User: The target is the UPF0102 protein CAGGBEG34_180034 from Burkholderiaceae.

Target sequence: MMICNTHVKGASFETRALHYLQARALKCVARNVRFRCGEIDLVMRDASSVLVFVEVRARAGSHYGGALASIDQAKRARIQRAAHAYLSGWRGPLPACRFDTVTFDGAQVVWLRNAFSADTV

Starting nanobody, numbered sequentially along the chain: QLQLVESGGGLVQAGGSMRLSCAASGFTSTNIMGWHRQAPGKQRELVAKIYLGSTYYDDSVKGRFTISRDNTKNTVYLQMNSLKVEDTAVYYCAALLFSGGSADLYWGQGTQVTVSS

This is the structural model for those sequences.
Amino acid sequence: MMICNTHVKGASFETRALHYLQARALKCVARNVRFRCGEIDLVMRDASSVLVFVEVRARAGSHYGGALASIDQAKRARIQRAAHAYLSGWRGPLPACRFDTVTFDGAQVVWLRNAFSADTV
Amino acid sequence: QLQLVESGGGLVQAGGSMRLSCAASGFTSTNIMGWHRQAPGKQRELVAKIYLGSTYYDDSVKGRFTISRDNTKNTVYLQMNSLKVEDTAVYYCAALLFSGGSADLYWGQGTQVTVSS
Repeated sequence: MMICNTHVKGASFETRALHYLQARALKCVARNVRFRCGEIDLVMRDASSVLVFVEVRARAGSHYGGALASIDQAKRARIQRAAHAYLSGWRGPLPACRFDTVTFDGAQVVWLRNAFSADTV
Repeated sequence: QLQLVESGGGLVQAGGSMRLSCAASGFTSTNIMGWHRQAPGKQRELVAKIYLGSTYYDDSVKGRFTISRDNTKNTVYLQMNSLKVEDTAVYYCAALLFSGGSADLYWGQGTQVTVSS
């Protein structure tokens, strides 16, 4: 039974995802950004100054397909609304942005870049 | 095509007023839009932005500049009052267009604003 993975999903997975992305040259801009309309687990910036909105996922509680399963439409909409709200408060020059996921699947970590575009094409 | 075209720049005396316009073909009220400026030798900086009626202003222009949007003309404006020599710059209209997995940043060509003392 995989119940123990559900119990460690919270801050532990978010911190692991942060360190995973930092090791891959992304810089942290913000964590755990919350609005009435939705929330963003991590806001990162890549080497090209693109803002990367990251959803951290654990396999427990997901549909089948594991780390490669797409995020359902309602969840995507909430994340996108939160990104709009975040950018409304952005003080620097307006940046280009993308949406990524980091999924923990047993011992594996899967970073999916542009996770929303694969389902909209 | 998606296109941003600025107009309304020129020469103005300090203390004067000017309104910039940005014709935003292919953009909607749901896009975040804003004005940036770049003075000689300086980096481009955000001046003001607007999203669904919410506005933001850089501290240097707050109280003097007003951003607004006319959805019927698909145009974003920057009303600039009490202009100072420090406001001299090329002003750029910018928009973020969210499409699926990204938000792409579009720029106009810029319009020169020169404030003389």

Every structure and binding effect here is a computer prediction rather than a measurement.

In the binder's CDR2, Y56 rests against the target's R91. What does Y56E do?

Expert: Predicted binding is reduced, so the starting design remains the template for further mutations. The variant has no reliable pose, which leaves the cause uncertain. Glutamate might seem a natural partner for arginine, but a charge is costly to withdraw from water and may not be placed to form a salt bridge here.

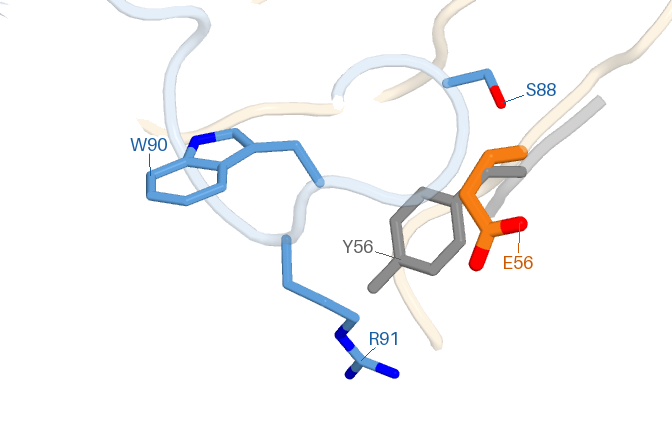
Y56E, with the old side chain in gray, the new one in orange, and target residues S88, W90 and R91 in blue. Each close-up shows one of several predicted models, with close polar atoms joined by dashes; the text goes by what most predictions agree on, which may be fewer bonds.

User: F98 in CDR3 packs against the target's H84, L87 and F99. How does F98M fare?

Expert: It is computed to be unfavorable and is dropped. The model cannot place this binder with confidence. Methionine is still hydrophobic, but its flexible chain may hold this patch less firmly than a more rigid side chain does.

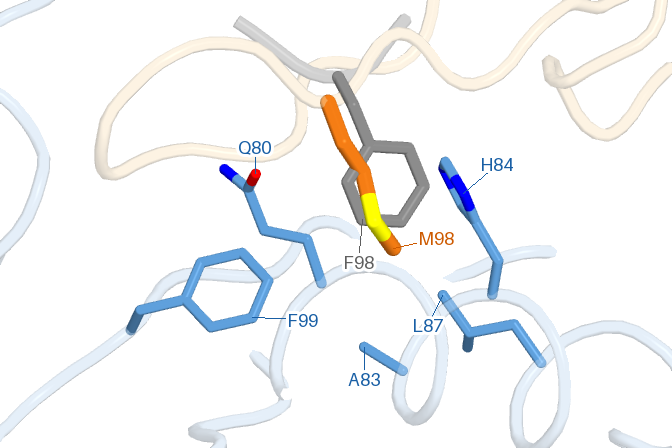
F98M beside target residues Q80, A83, H84, L87 and F99.

User: What about Y51R, at a CDR2 tyrosine that leans on the target's H84?

Expert: That variant is less likely to bind, by the model, so Y51 stays. No dependable complex emerges. A flat aromatic ring plausibly suits the histidine on this helix better than a long, charged side chain.

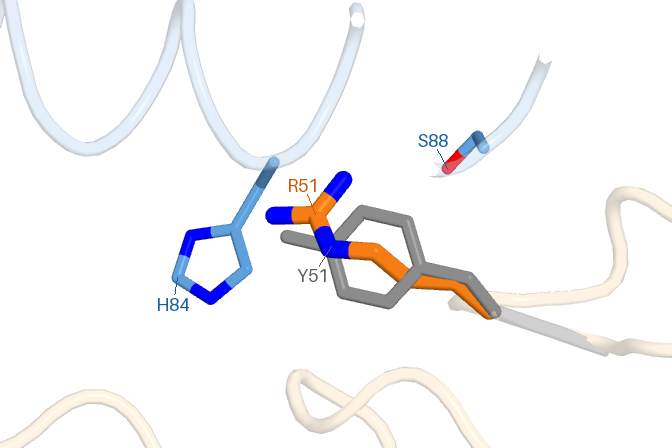
Y51R near the target's H84 and S88.

User: L105 in CDR3 touches L94 and P95 in a target loop. What happens with L105V?

Expert: Predicted binding is improved, and this variant becomes the template. V105 keeps both contacts, while the binder's S102 now meets the target's R98. Valine is shorter and favors an extended backbone, so it may help CDR3 settle along the target's strand while still covering the loop.

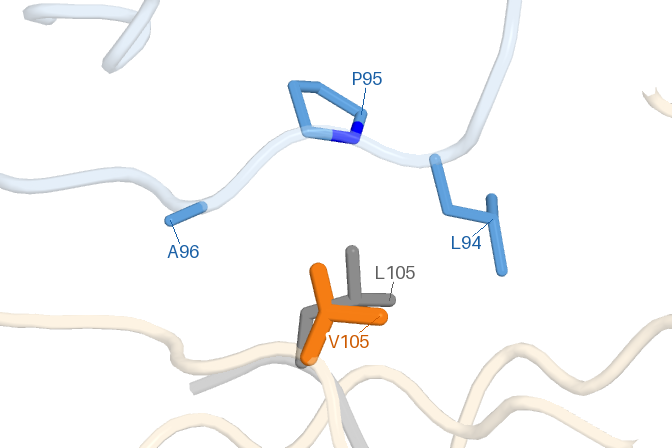
L105V with target residues L94, P95 and A96.

User: Nearby, the binder's A103 packs against the target's C97, and their backbones share a hydrogen bond. What does A103G change?

Expert: The mutation is predicted to be helpful and joins L105V in the template. G103 gives up the packing but keeps the hydrogen bond. The binder's F98 gains contacts with the target's Q80 and C97, and its K49 with the target's W90, although S102 leaves R98. Removing the methyl group may give CDR3 the room or flexibility to seat its other residues better.

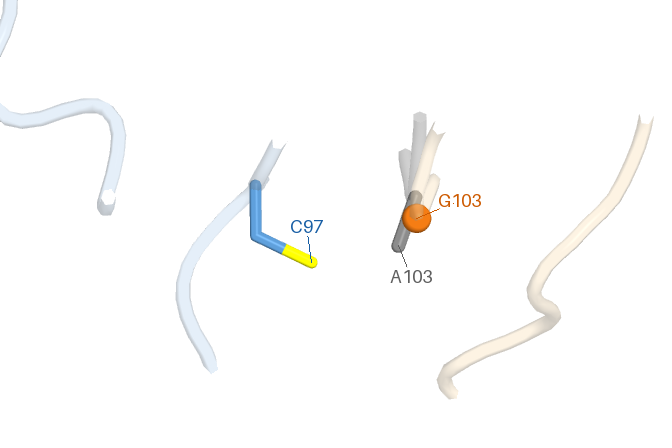
A103G next to the target's C97.

User: T30 in CDR1 hydrogen-bonds through its backbone to the target's H84. How does T30N compare?

Expert: Predicted binding is essentially unchanged, and the template keeps T30. N30 only grazes H84. The binder's S102 regains the target's R98, while its K49 stops packing against the target's W90. These small shifts may cancel, or simply matter little.

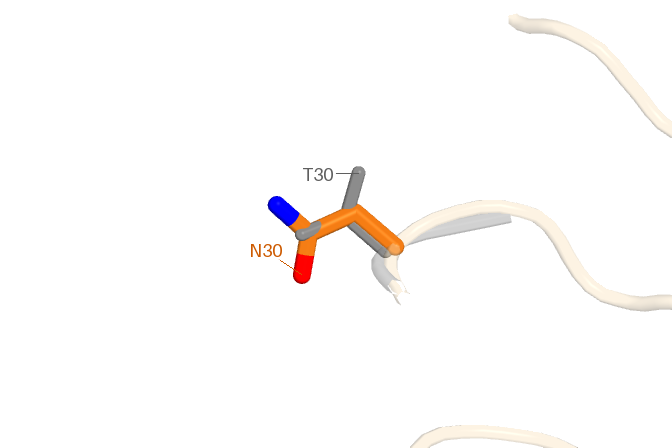
A close-up of T30N in the binder.

User: The binder's F98 now touches the target's Q80, A83, H84, L87, C97 and F99. What comes of F98I?

Expert: It is predicted to be advantageous, making the template L105V+A103G+F98I. I98 retains Q80, H84, C97 and F99 but no longer reaches A83 or L87. The binder's G100 gains a backbone hydrogen bond to the target's Q80, and G101 pairs with the backbone of the target's F99, while the binder's K49 loses its packing on W90. Isoleucine is more compact than phenylalanine and more constrained than methionine, which may let the neighboring backbone line up with the target.

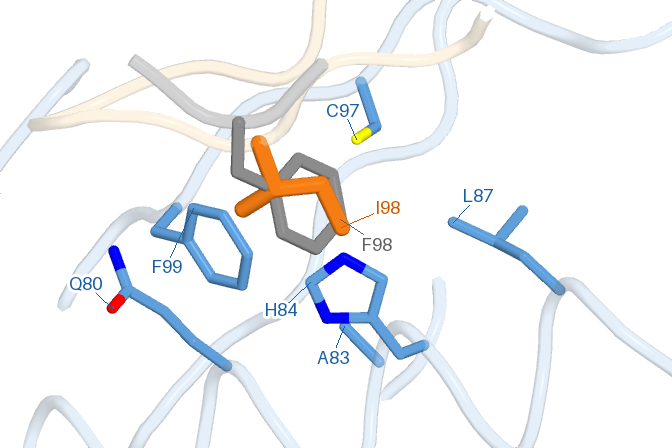
F98I among target residues Q80, A83, H84, L87, C97 and F99.

User: In this template, the binder's Y51 lies against the target's H84 and S88. What does Y51R do in that setting?

Expert: It is predicted to be very damaging and is rejected. Again the model finds no convincing arrangement of the two proteins. A loss on two different templates strengthens the inference that arginine cannot replace the ring's packing against this helix.

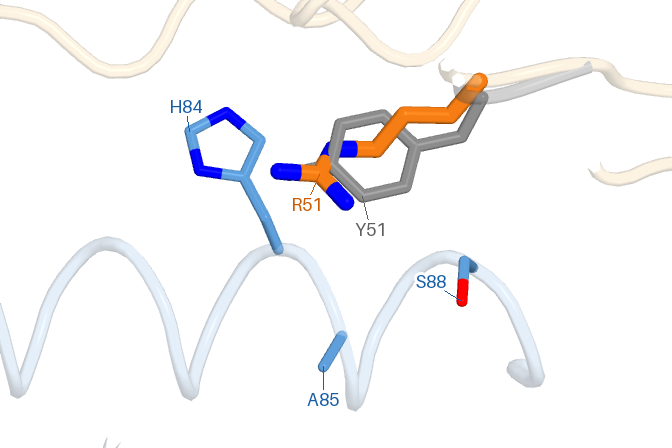
Y51R overlaid on the template's pose, with target residues H84, A85 and S88.

User: N31 in CDR1 has no lasting contact with the target. What about N31D?

Expert: The change is computed to be neutral and is not carried forward. D31 makes no consistent contact either. The position probably faces solvent, where an added charge can stay hydrated.

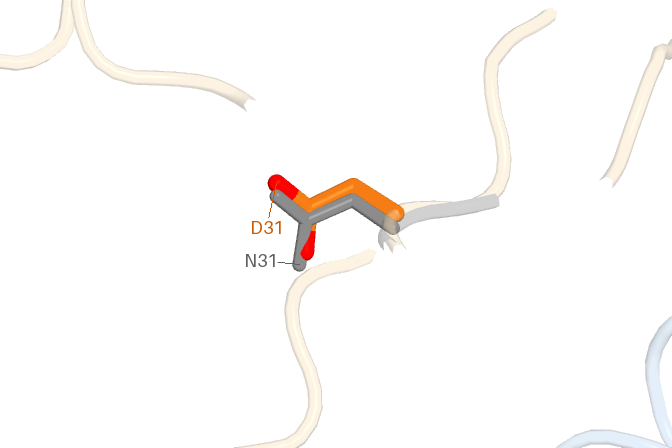
A close-up of N31D in the binder.

User: G34, also in CDR1, just brushes the target's L94. How does G34I turn out?

Expert: Predicted binding is sharply reduced, so glycine stays. There is no trustworthy pose to inspect. Although a hydrophobic side chain near leucine sounds attractive, there may be no room for one this large, and isoleucine could crowd L94 or the binder's own neighboring residues.

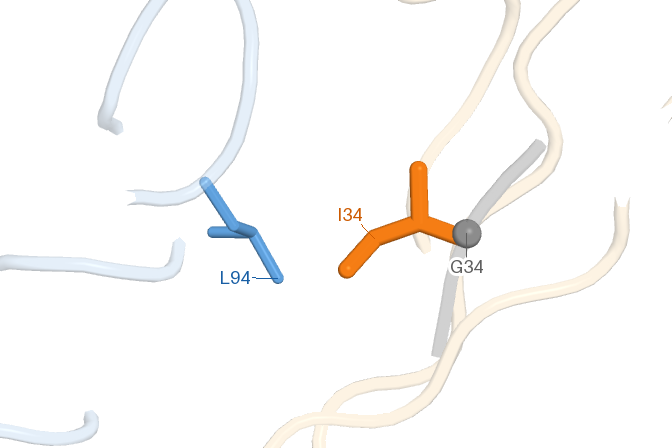
G34I beside the target's L94.

User: With F98I in place, the backbone of the binder's T30 still bonds to the target's H84. What is the effect of T30N here?

Expert: It is predicted to be harmless, with no clear gain, and the template stands. This time N30 preserves the hydrogen bond. Since that bond comes from the main chain, the choice between these two small polar side chains probably matters little.

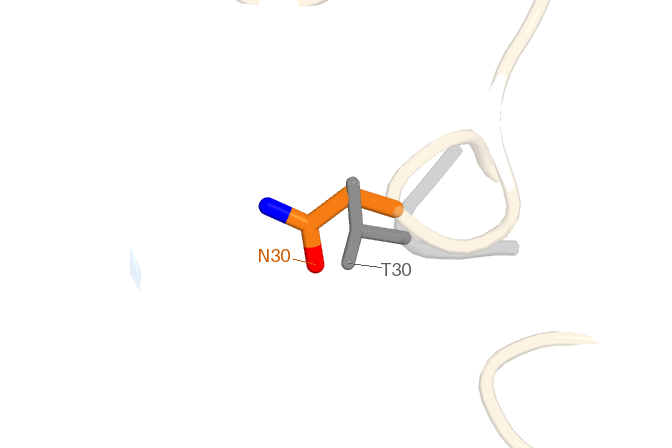
The binder's position 30 with the T30N mutation.

User: M33 in CDR1 makes no stable contact with the target. What does M33V do?

Expert: The variant is about as likely to bind as the template, by the model, so M33 is retained. V33 lightly touches the target's L94, and the binder's L46 and V105 pick up the target's R91 and A96, respectively. Meanwhile, the binder's I98 loses the target's Q80, and G101 loses its backbone bond to the target's F99. The gains and losses may roughly balance.

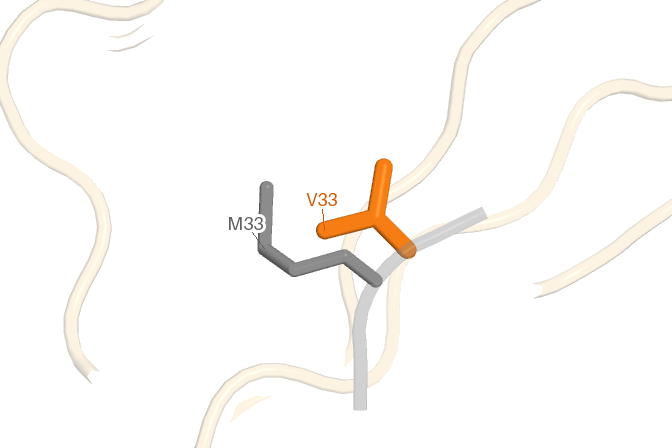
A close-up of M33V in the binder.

User: G100 in CDR3 uses its backbone to hydrogen-bond to the target's Q80. And G100I?

Expert: That mutation is predicted to be harmful and is left out. I100 keeps the bond and adds packing against the target's F116 and T120, and the backbone of the binder's S99 also bonds to Q80. However, the binder's I98 comes off the target's C97, and G101 no longer pairs with the target's F99. Glycine may permit a turn that aligns CDR3 with the strand, and the new contacts apparently do not make up for disturbing it.

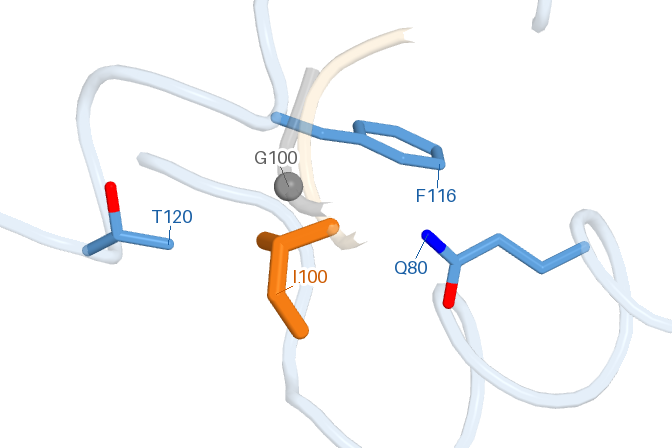
G100I with target residues Q80, F116 and T120.

User: The binder's I98 sits among the target's Q80, H84, C97 and F99. What follows from I98N?

Expert: It is computed to be strongly unfavorable, and isoleucine is kept. The binder no longer docks in any credible way. Asparagine is fairly similar in size but polar, so the likely problem is burying an amide in a largely nonpolar patch without suitable hydrogen-bond partners.

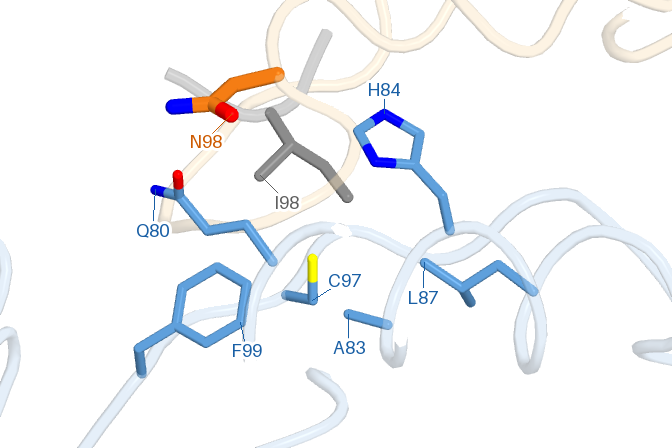
I98N overlaid on the template's pose, with target residues Q80, A83, H84, L87, C97 and F99.

User: I32 in CDR1 contacts H84 and L87 on the target's helix. How does I32D do?

Expert: By the model, this variant is far less likely to bind, so I32 remains. Its placement on the target is too uncertain to interpret. Aspartate probably both removes hydrophobic packing and puts a poorly hydrated charge beside L87.

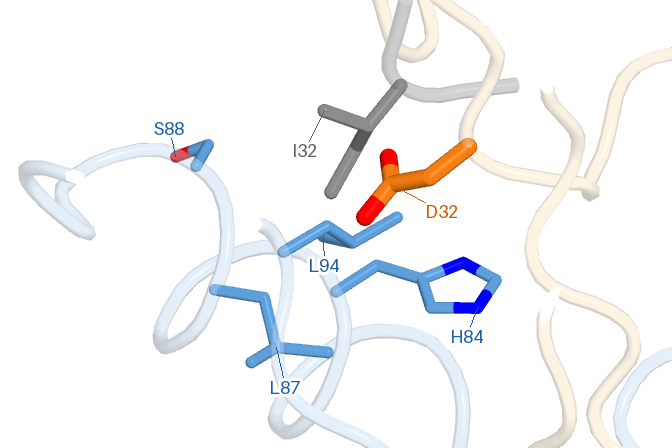
I32D near target residues H84, L87, S88 and L94.

User: The binder's Y56 still rests on the target's R91. What about Y56S?

Expert: Serine is predicted to be tolerated, though it offers no advantage and is not adopted. S56 loses the R91 packing and only skims the target's S88. This suggests that the tyrosine's contact is dispensable, at least in this template.

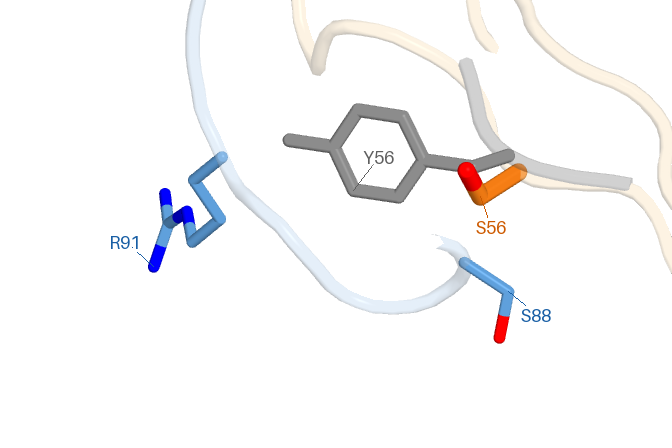
Y56S with the target's S88 and R91.

User: And Y56Q, replacing that same tyrosine against the target's R91?

Expert: Predicted binding is again about unchanged, and the template keeps Y56. Q56 trades the packing for a hydrogen bond to the backbone of the target's G89. Since glutamine resembles glutamate but is neutral, the earlier Y56E result may reflect the negative charge more than the missing ring. That variant was made from the starting design, though, so the comparison is imperfect.

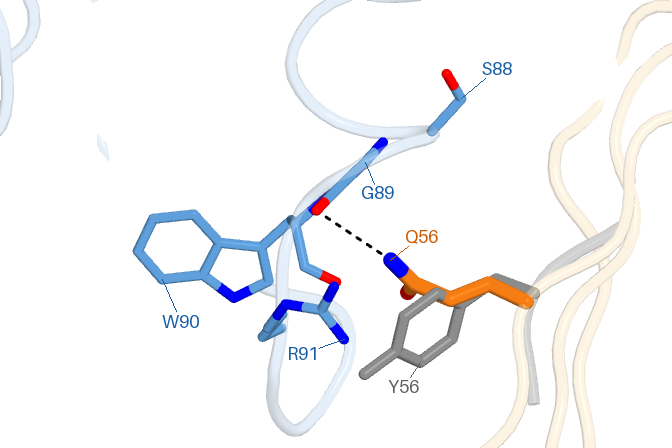
Y56Q alongside target residues S88, G89, W90 and R91.

User: K49 in CDR2 hydrogen-bonds to the backbone of the target's L87, S88 and W90, and packs against S88. What does K49W do?

Expert: It is predicted to be severely damaging, so lysine stays. The model cannot settle on a bound structure. Lysine's ammonium group is well suited to the backbone carbonyls exposed where a helix ends. Tryptophan probably cannot reproduce that network and may also be too bulky for the space.

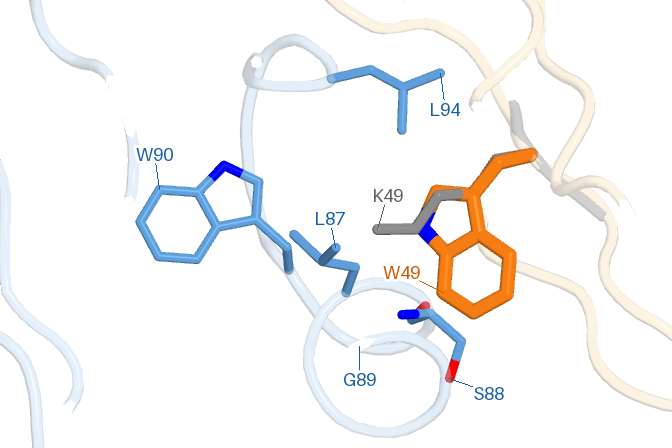
K49W overlaid on the template's pose, with target residues L87, S88, G89, W90 and L94.

User: Which design comes out best overall?

Expert: The best is F98I+A103G+L105V, with all its mutations in CDR3. Its predicted binding is greatly improved over the start, although the modelled interface is only moderately confident.

Final sequence: QLQLVESGGGLVQAGGSMRLSCAASGFTSTNIMGWHRQAPGKQRELVAKIYLGSTYYDDSVKGRFTISRDNTKNTVYLQMNSLKVEDTAVYYCAALLISGGSGDVYWGQGTQVTVSS

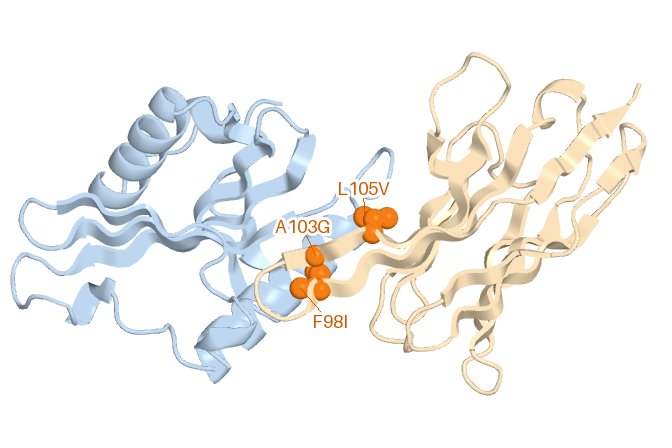
The whole final complex, with the target in pale blue, the binder in pale orange, and the side chains that differ from the start as orange spheres.

User: What does this target want from a binder?

Expert: The predictions favor a binder that covers the target's helix from Q80 to S88, follows the loop through L94 and P95, and pairs with the strand at C97 and F99. In CDR3, they favor compact, branched hydrophobic residues, I98 and V105, with glycine at 100 and 103. Each retained mutation makes a side chain smaller, which suggests that a close backbone fit matters more here than bulk.

Against the helix, the model prefers the binder's hydrophobic I32, aromatic Y51 and hydrogen-bonding K49, with the small G34 near the target's L94. The binder's H36, L46 and L96 also contact the target, but no variant tests them. Binder positions 30, 31 and 33 accept the mutations tried, and 56 accepts neutral polar residues.

The predictions argue against aspartate at 32, arginine at 51, methionine or asparagine at 98, added bulk at 34, 49 or 100, and probably glutamate at 56. They also caution against adding side-chain contacts at the expense of the fit between CDR3 and the target's strand.